# Nanobody recognition of a DUF3168 domain-containing protein

The target is a DUF3168 domain-containing protein from Enterococcaceae: MKDKLSEVYDSLIRNEYISSTTKITESDEYRIKFYEYPSTGDKAGPMITIRPLKAQNDAYHGSDKELSIQFWYQIDVEGTYRTTIKQIQSEIKKEMKKMGFAQSDGGLDEYFSDTKRYVDARRYTGNTTIYDTEY

The starting binder is a nanobody (VHH): QVQLVQSGGGLVQAGGSLRLSCAASVRLSKSVFMGWYRQAPGKQRELVADITYSGRAFYADSGKGRFTISRDNAKNTVYLQMNRLKPEDTAVYYCHAWDILKRKDLAWGQGTQVTVSS

The two are predicted to dock like this:
């Protein structure tokens, strides 16, 4: 795996509850996006946005030296049913813990009356080990 | 559309203090986080602190205990008070606004240099 964002995405879709609630009808895609959720994107169910709070390095080359890199992500869950949104974020927390992340301070847990949607946004931080490798 | 105008910054000796300000050109909705990122030479841009509309602040470990973020919603302005500055705090600091409901960056400030001499 060369990209931690893709690793997080893959972990989330392997979770049955997350994947089933975010799967786009008649598609191979999910309502899970990086950085921002497009205004033209599917909104028929719960939506997840994964955003780095710290820019990520490219993969290292030319060394077998072990490195430790800190990752910070905000993962936002939005939708019309509060209990579903809370359960999705609970499952996300379990998956992030398996990847070595812990929930950190910050984020948001609110209802927005203008849109009538709930948002549960949490932050996750962790360190991972990487190795320089040749491609 | 949204412009963030930064002020403050500059050169200060280690142990000193600086206050950064960032004003938005328009009123921001309740869904907007405001905050500060920094980028030191040769380093990646990283979150320093941010604050919700209701005033709930978050601080990265690098500035926790030394930095204080505050927000004046009536003025559409966020402030970062930086105390006990260290040479390691030397970086360009960028104000940032993110709309959690629109799921998108609204704006970045122009950047202001903070230099902490030993």

The site spans several target strands and their adjoining loops, mixing nonpolar side chains (L53, W72, L108, F112) with charged ones (R51, D76, E78, R123). The binder meets it with its framework and all three complementarity-determining loops, CDR1 to CDR3. Numbering is sequential along each chain and follows no antibody scheme.

All structures here are computed, so every effect on binding is a prediction rather than a measurement. Each variant is compared with the working design, the best one up to that point.

## D to Q at position 50 and T to M at position 52

In the binder's CDR2, D50 forms a salt bridge with target R123, while T52 only grazes target G107 and L108. With both replaced, predicted affinity falls sharply.

The variant cannot be placed reliably on the target. Loss of the salt bridge is a plausible cause, but this comparison does not separate the edits.

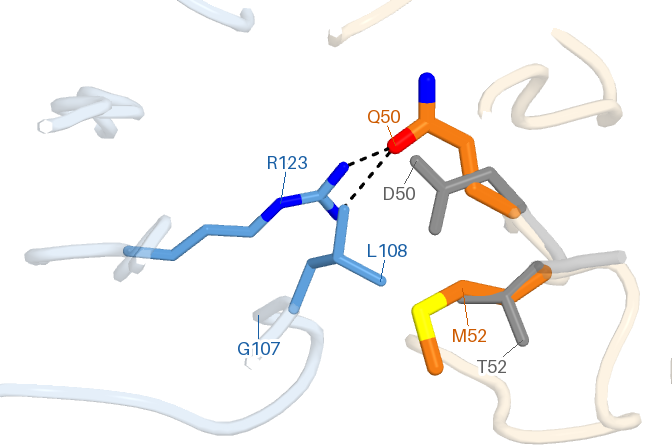
D to Q at position 50 and T to M at position 52 near target G107, L108 and R123, with old side chains gray, new ones orange and target residues blue. In every panel, a dashed line is a polar contact in that particular model; the text goes by what most predictions agree on, which may be fewer bonds.

## D to Q at position 50

Here binder D50, the partner of target R123, changes while T52 stays. The edit is predicted to be severely damaging.

Again no dependable bound arrangement emerges, so the glutamine is enough to cause the failure. Its amide can form hydrogen bonds but is neutral and reaches farther, suggesting that the arginine needs a negative charge at the proper distance.

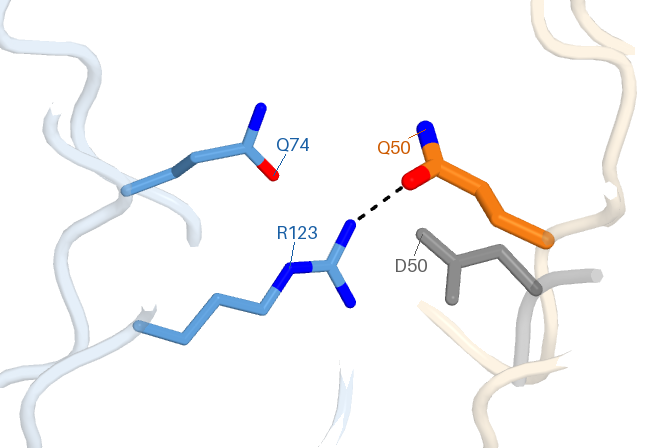
D to Q at position 50, with target Q74 and R123.

## R to I at position 103

R103, in the binder's CDR3, lies against target Y37 and pairs with the charge of target E78. Isoleucine is predicted to be tolerated, with no clear gain, and is not kept.

I103 touches target E36, Y37 and T49 and forms a main-chain hydrogen bond with that tyrosine. These contacts may offset the lost salt bridge.

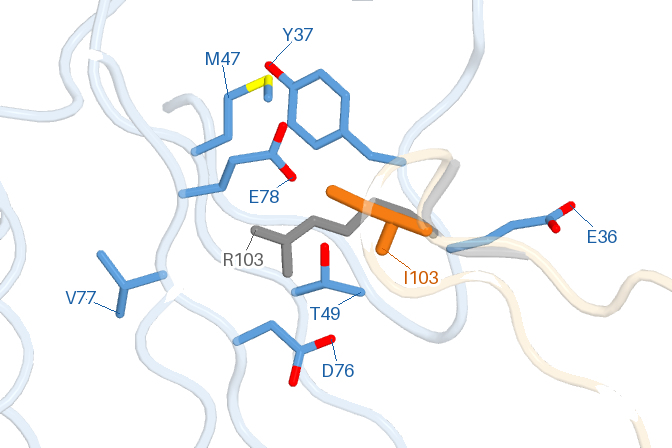
R to I at position 103, among target residues including E36, Y37, T49 and E78.

## S to Y at position 54

Binder S54, in CDR2, has no consistent partner on the target. With tyrosine here, predicted affinity is essentially unchanged, and serine stays.

The ring reaches target E110, while binder R56 loses its hydrogen bond to the backbone of target G107. The changes may cancel, or both may matter little.

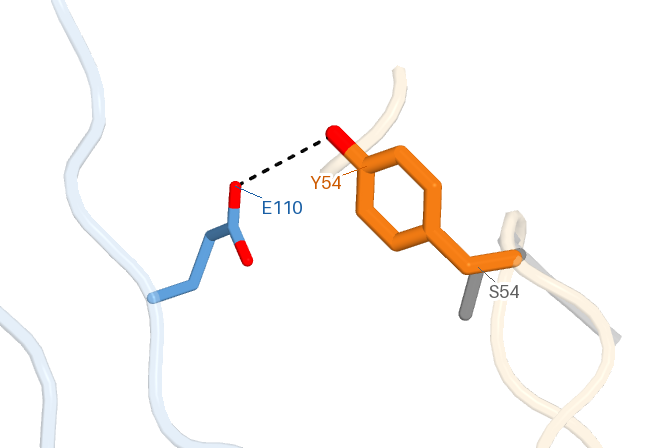
S to Y at position 54, beside target E110.

## K to L at position 102

Binder K102, in CDR3, makes only glancing contact with target Y37. Leucine is favored by the calculation, and L102 enters the working design.

The leucine is just as marginal to the interface. Elsewhere, the binder's own Y37 gains contact with target L53, and binder R56 loses its bond to target G107. These contacts do not clearly explain the gain.

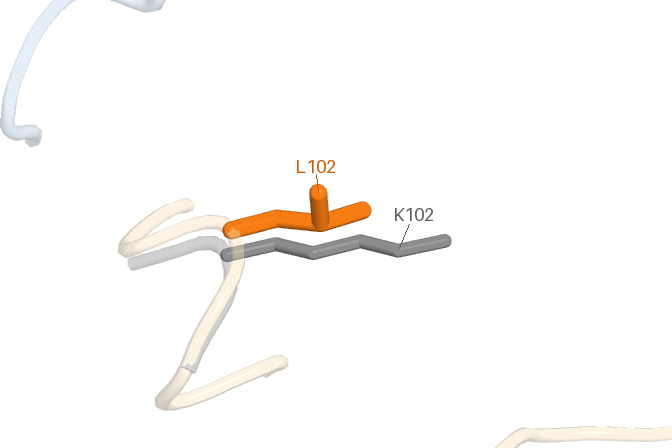
K to L at position 102, with no target residue near enough to draw.

## F to Y at position 58

In the working design, F58 of CDR2 rests against target W72, D105 and G106. Tyrosine adds only a hydroxyl, and it is strongly disfavored by the calculation.

Y58 still meets target D105 and G106 but loses W72. The hydroxyl may be hard to accommodate, shifting the ring away from its aromatic partner.

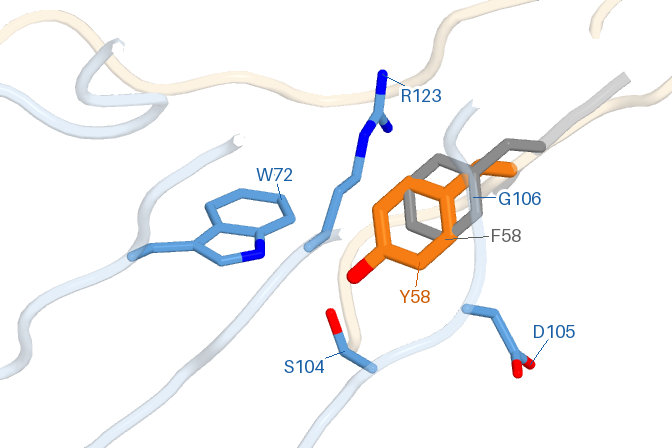
F to Y at position 58, near target W72, D105, G106 and R123.

## D to N at position 50 and R to S at position 103

Binder D50 pairs with target R123. Binder R103 pairs with target E78, and in the working design it also touches target Y37 and M47, bonds to the Y37 backbone and sits near the like charge of target K43. After both edits, predicted affinity falls steeply.

No reliable complex is obtained. Both salt bridges become impossible, and although neither edit is isolated, the result agrees with a need for charge at position 50.

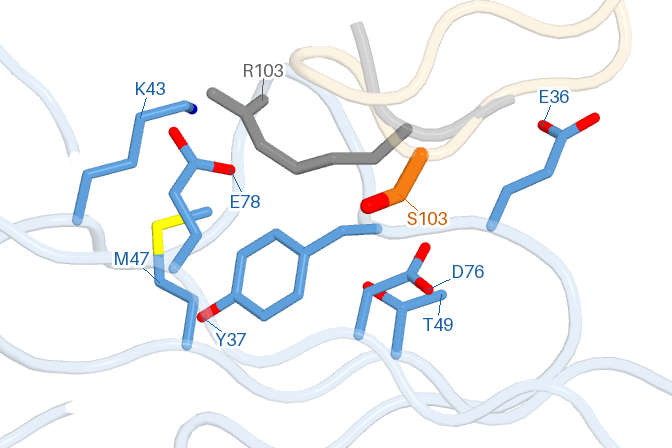
R to S at position 103, overlaid on the earlier design's pose near target Y37, K43, M47 and E78.

## R to N at position 103

This edit puts a short, neutral amide in place of the binder arginine that reaches target Y37, M47 and E78. It is predicted to be damaging.

N103 touches target E36 and T49 instead. Like isoleucine it gives up the salt bridge, but it also lacks the packing and main-chain bond with target Y37, which may explain why it fares worse.

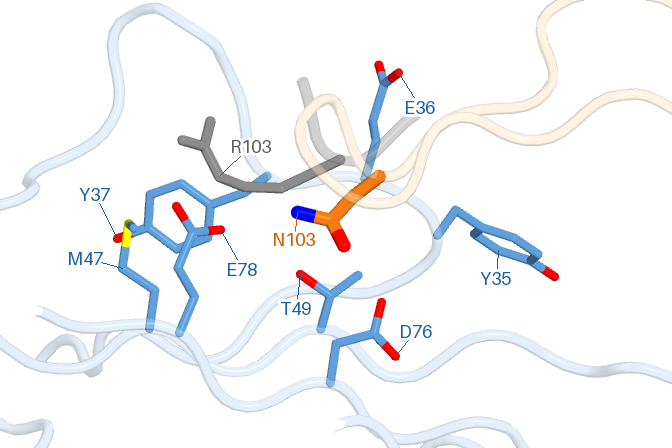
R to N at position 103, near target E36, Y37, M47, T49 and E78.

## F to N at position 58 and K to H at position 104

Binder F58 contacts target W72, D105 and G106, while K104 in CDR3 lies against target E36. The pair of edits is disfavored by the calculation.

N58 retains target D105 and G106 and hydrogen-bonds to the glycine backbone, but loses W72. H104 still touches target E36. The missing aromatic contact or the reduced positive charge could be responsible.

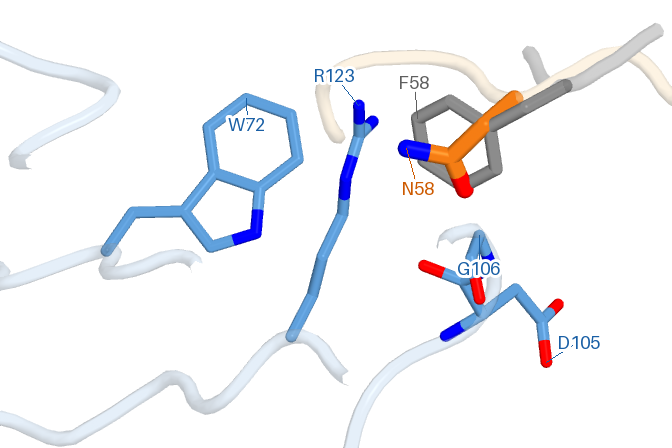
F to N at position 58, with target W72, D105, G106 and R123.

## K to N at position 104

Binder K104, the neighbor of target E36, now changes alone. Predicted affinity falls.

N104 keeps that contact, and binder R103 is no longer close to target K43, so the contacts offer no obvious cause. Lysine may provide an attraction to the glutamate even without a salt bridge.

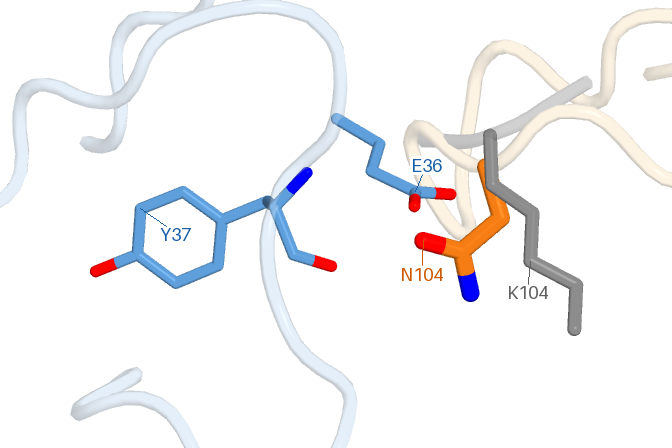
K to N at position 104, beside target E36 and Y37.

## L to F at position 101 and R to N at position 103

In CDR3, L101 leans on target F112, and R103 engages target Y37, M47 and E78. Together the edits are predicted to be highly damaging.

The variant's placement is too uncertain to assign contacts. Since N103 alone costs less, phenylalanine probably adds a penalty, perhaps because its rigid ring fits poorly in the leucine's space.

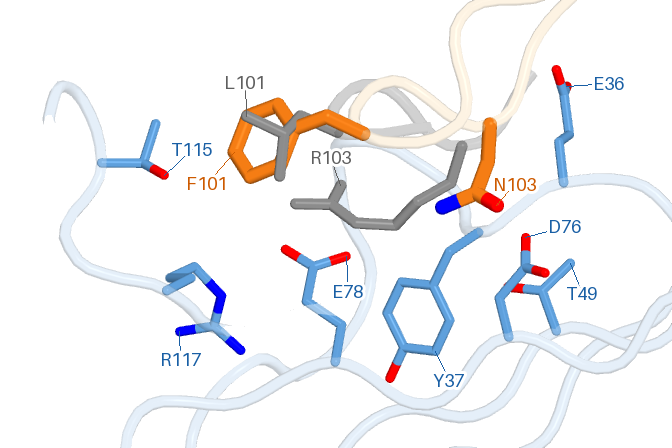
L to F at position 101 and R to N at position 103, near target Y37, E78, T115 and R117.

## L to D at position 101

Aspartate replaces the binder leucine that meets target F112. The calculation strongly disfavors this variant.

It yields no trustworthy binding geometry. A carboxylate is costly to remove from water and a poor partner for a phenyl ring, and nearby target E78 may also repel it.

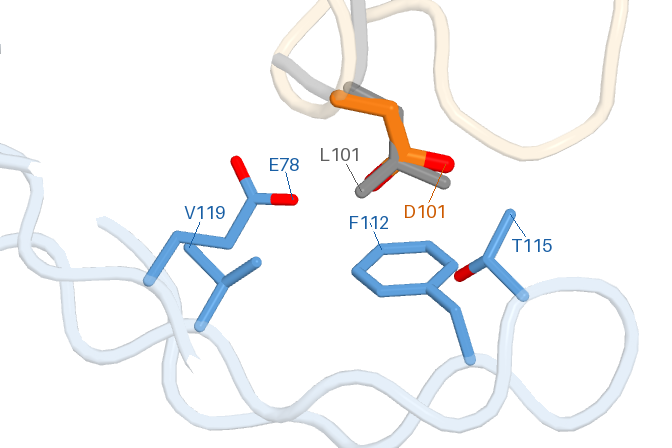
L to D at position 101, overlaid on the earlier design's pose with target E78, F112, T115 and V119.

## F to R at position 58 and I to V at position 100

Binder F58 adjoins target W72, D105 and G106, and I100 in CDR3 nestles among target D76, L108, F112 and V119. With both edited, predicted affinity falls by a wide margin.

The modelled complex is unreliable. One edit brings positive charge near target R123 and the other trims a well-surrounded side chain. Either could hurt, and their shares are unknown.

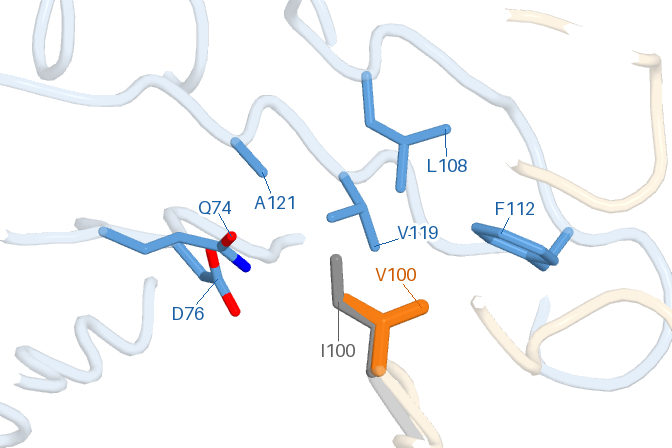
I to V at position 100, among target residues including D76, L108, F112 and V119.

## W to Y at position 98

The indole of binder W98, in CDR3, lies against target R51. Tyrosine is predicted to be advantageous, and Y98 joins L102 in the working design.

Y98 preserves the arginine contact and adds a hydrogen bond to target D76. The likely benefit is that one side chain now serves two neighbors, offering a ring to the cation and a hydroxyl to the carboxylate.

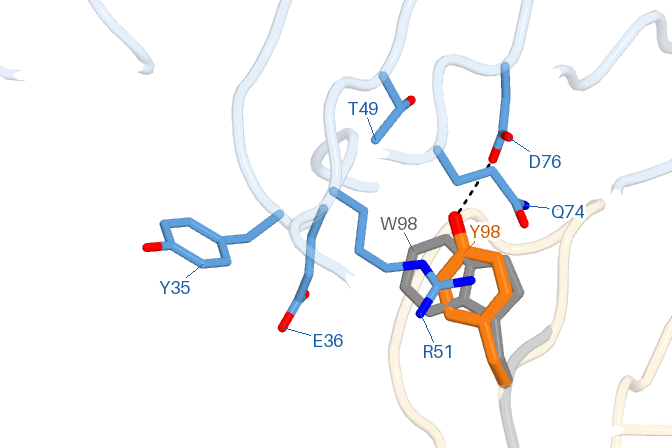
W to Y at position 98, near target Y35, R51, Q74 and D76.

## T to I at position 52 and R to K at position 103

Binder T52 brushes target G107 and L108. Binder R103 contacts target Y37, M47 and E78, with its charge close to target K43. Predicted affinity rises, and both edits are carried forward.

K103 keeps the packing, main-chain bond and salt bridge without the close approach to target K43. I52 only skims target G107, L108 and E110, and binder D105 gains a backbone hydrogen bond to target E36. Reduced repulsion is a reasonable explanation, though neither edit can be credited alone.

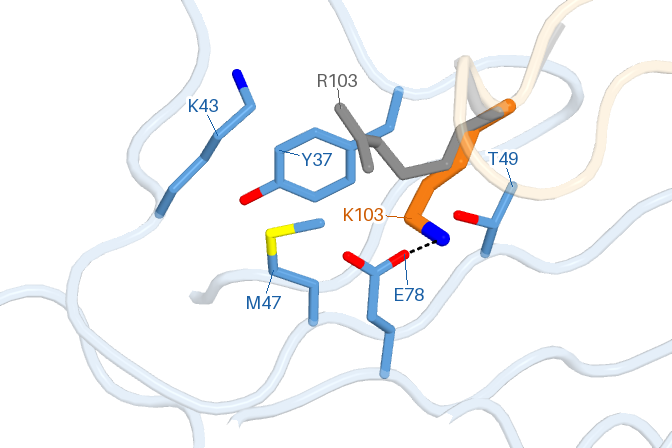
R to K at position 103, with target Y37, K43, M47, T49 and E78.

## Y to W at position 98 and K to F at position 103

Binder Y98 engages target R51 and D76, while K103 touches target Y37 and M47 and pairs with E78. This combination is heavily disfavored by the calculation.

W98 touches target Y35, E36 and R51, and F103 spreads onto target T49 and D76. However, the hydrogen bond to D76 and the salt bridge to E78 disappear. Binder E46 also loses its salt bridge with target K54, and binder K104 leaves target E36. Broader packing apparently cannot replace these interactions.

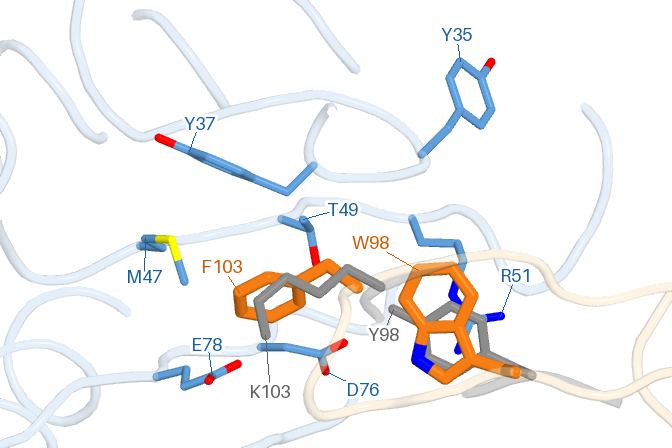
Y to W at position 98 and K to F at position 103, near target Y37, R51, D76 and E78.

## L to I at position 101

Binder L101, against target F112, is exchanged for its isomer. The edit is predicted to be tolerated but brings no clear benefit, so leucine remains.

I101 makes the same contact. Set beside the aspartate and phenylalanine variants, this suggests that moderate size and nonpolar character matter more than the branching point.

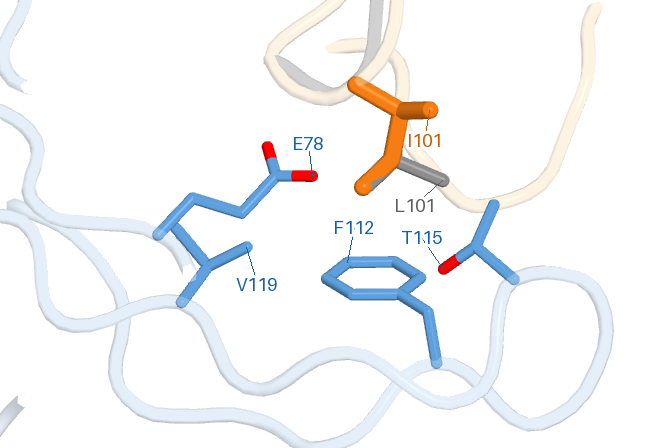
L to I at position 101, with target E78, F112, T115 and V119.

## K to F at position 103

Binder K103, which meets target Y37, M47 and E78, changes while Y98 stays. Predicted affinity falls, though less than when W98 accompanies the edit.

F103 keeps the main-chain bond and adds contacts with target E36, T49 and D76, but forms no salt bridge. Binder K104 and D105 both lose their contacts with target E36. Since isoleucine is tolerated in the starting design, the ring's bulk may matter along with the missing charge. The milder loss also supports tyrosine at position 98.

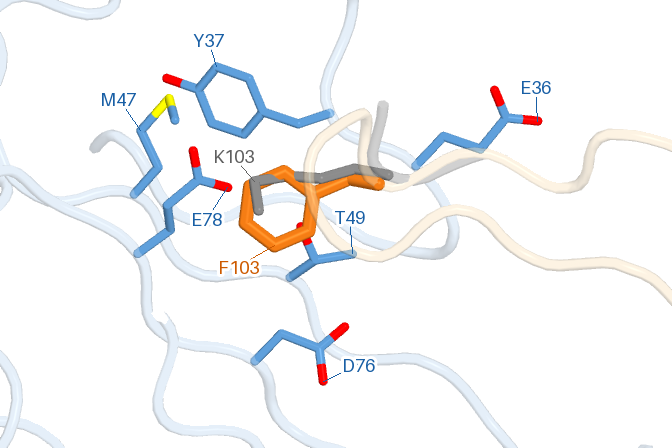
K to F at position 103, with target E36, Y37, M47, T49, D76 and E78.

## The resulting design

The best design carries T to I at position 52, W to Y at position 98, K to L at position 102 and R to K at position 103. The calculation favors it greatly over the start, and its interface is modelled with confidence.

Its sequence is: QVQLVQSGGGLVQAGGSLRLSCAASVRLSKSVFMGWYRQAPGKQRELVADIIYSGRAFYADSGKGRFTISRDNAKNTVYLQMNRLKPEDTAVYYCHAYDILLKKDLAWGQGTQVTVSS

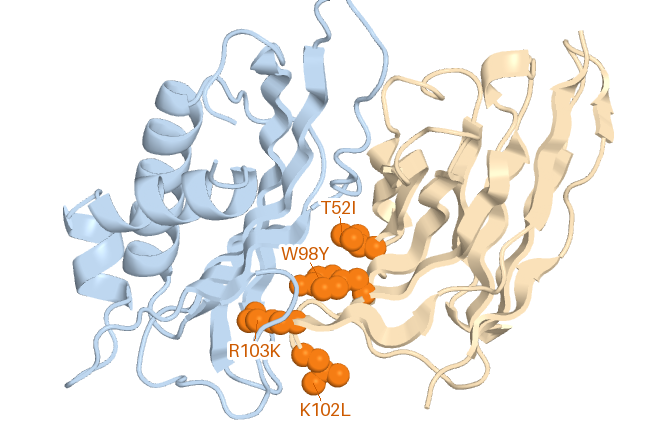
The whole final complex, with the target pale blue, the binder pale orange and side chains that differ from the start as orange spheres.

## What this target wants from a binder

The modelled interface rests partly on the framework. Binder R45 and L47 form main-chain bonds with target A55 and L53, binder E46 pairs with target K54, and binder Y37 bonds to target R51. In CDR1, S31 meets target F112, and F33 covers target G107 and L108. These positions are not varied, so their preferences remain untested.

In CDR2, the predictions favor aspartate at position 50, facing target R123, and phenylalanine at 58, against target W72. In CDR3 they favor tyrosine at 98, between target R51 and D76, leucine or isoleucine at 101, against target F112, and lysine at 104, beside target E36. Lysine at 103, paired with target E78, is favored together with isoleucine at 52. Leucine at 102 helps for unclear reasons, and the well-packed binder I100 is reasonable to retain, although it is never edited alone.

The predictions argue against neutral amides at binder position 50, an added hydroxyl at 58, an acid or probably a large ring at 101, asparagine at 103 or 104, and phenylalanine at 103. On this surface they tend to reward side chains that match their neighbors in size, charge and hydrogen bonding, while touching more of the target is not enough by itself.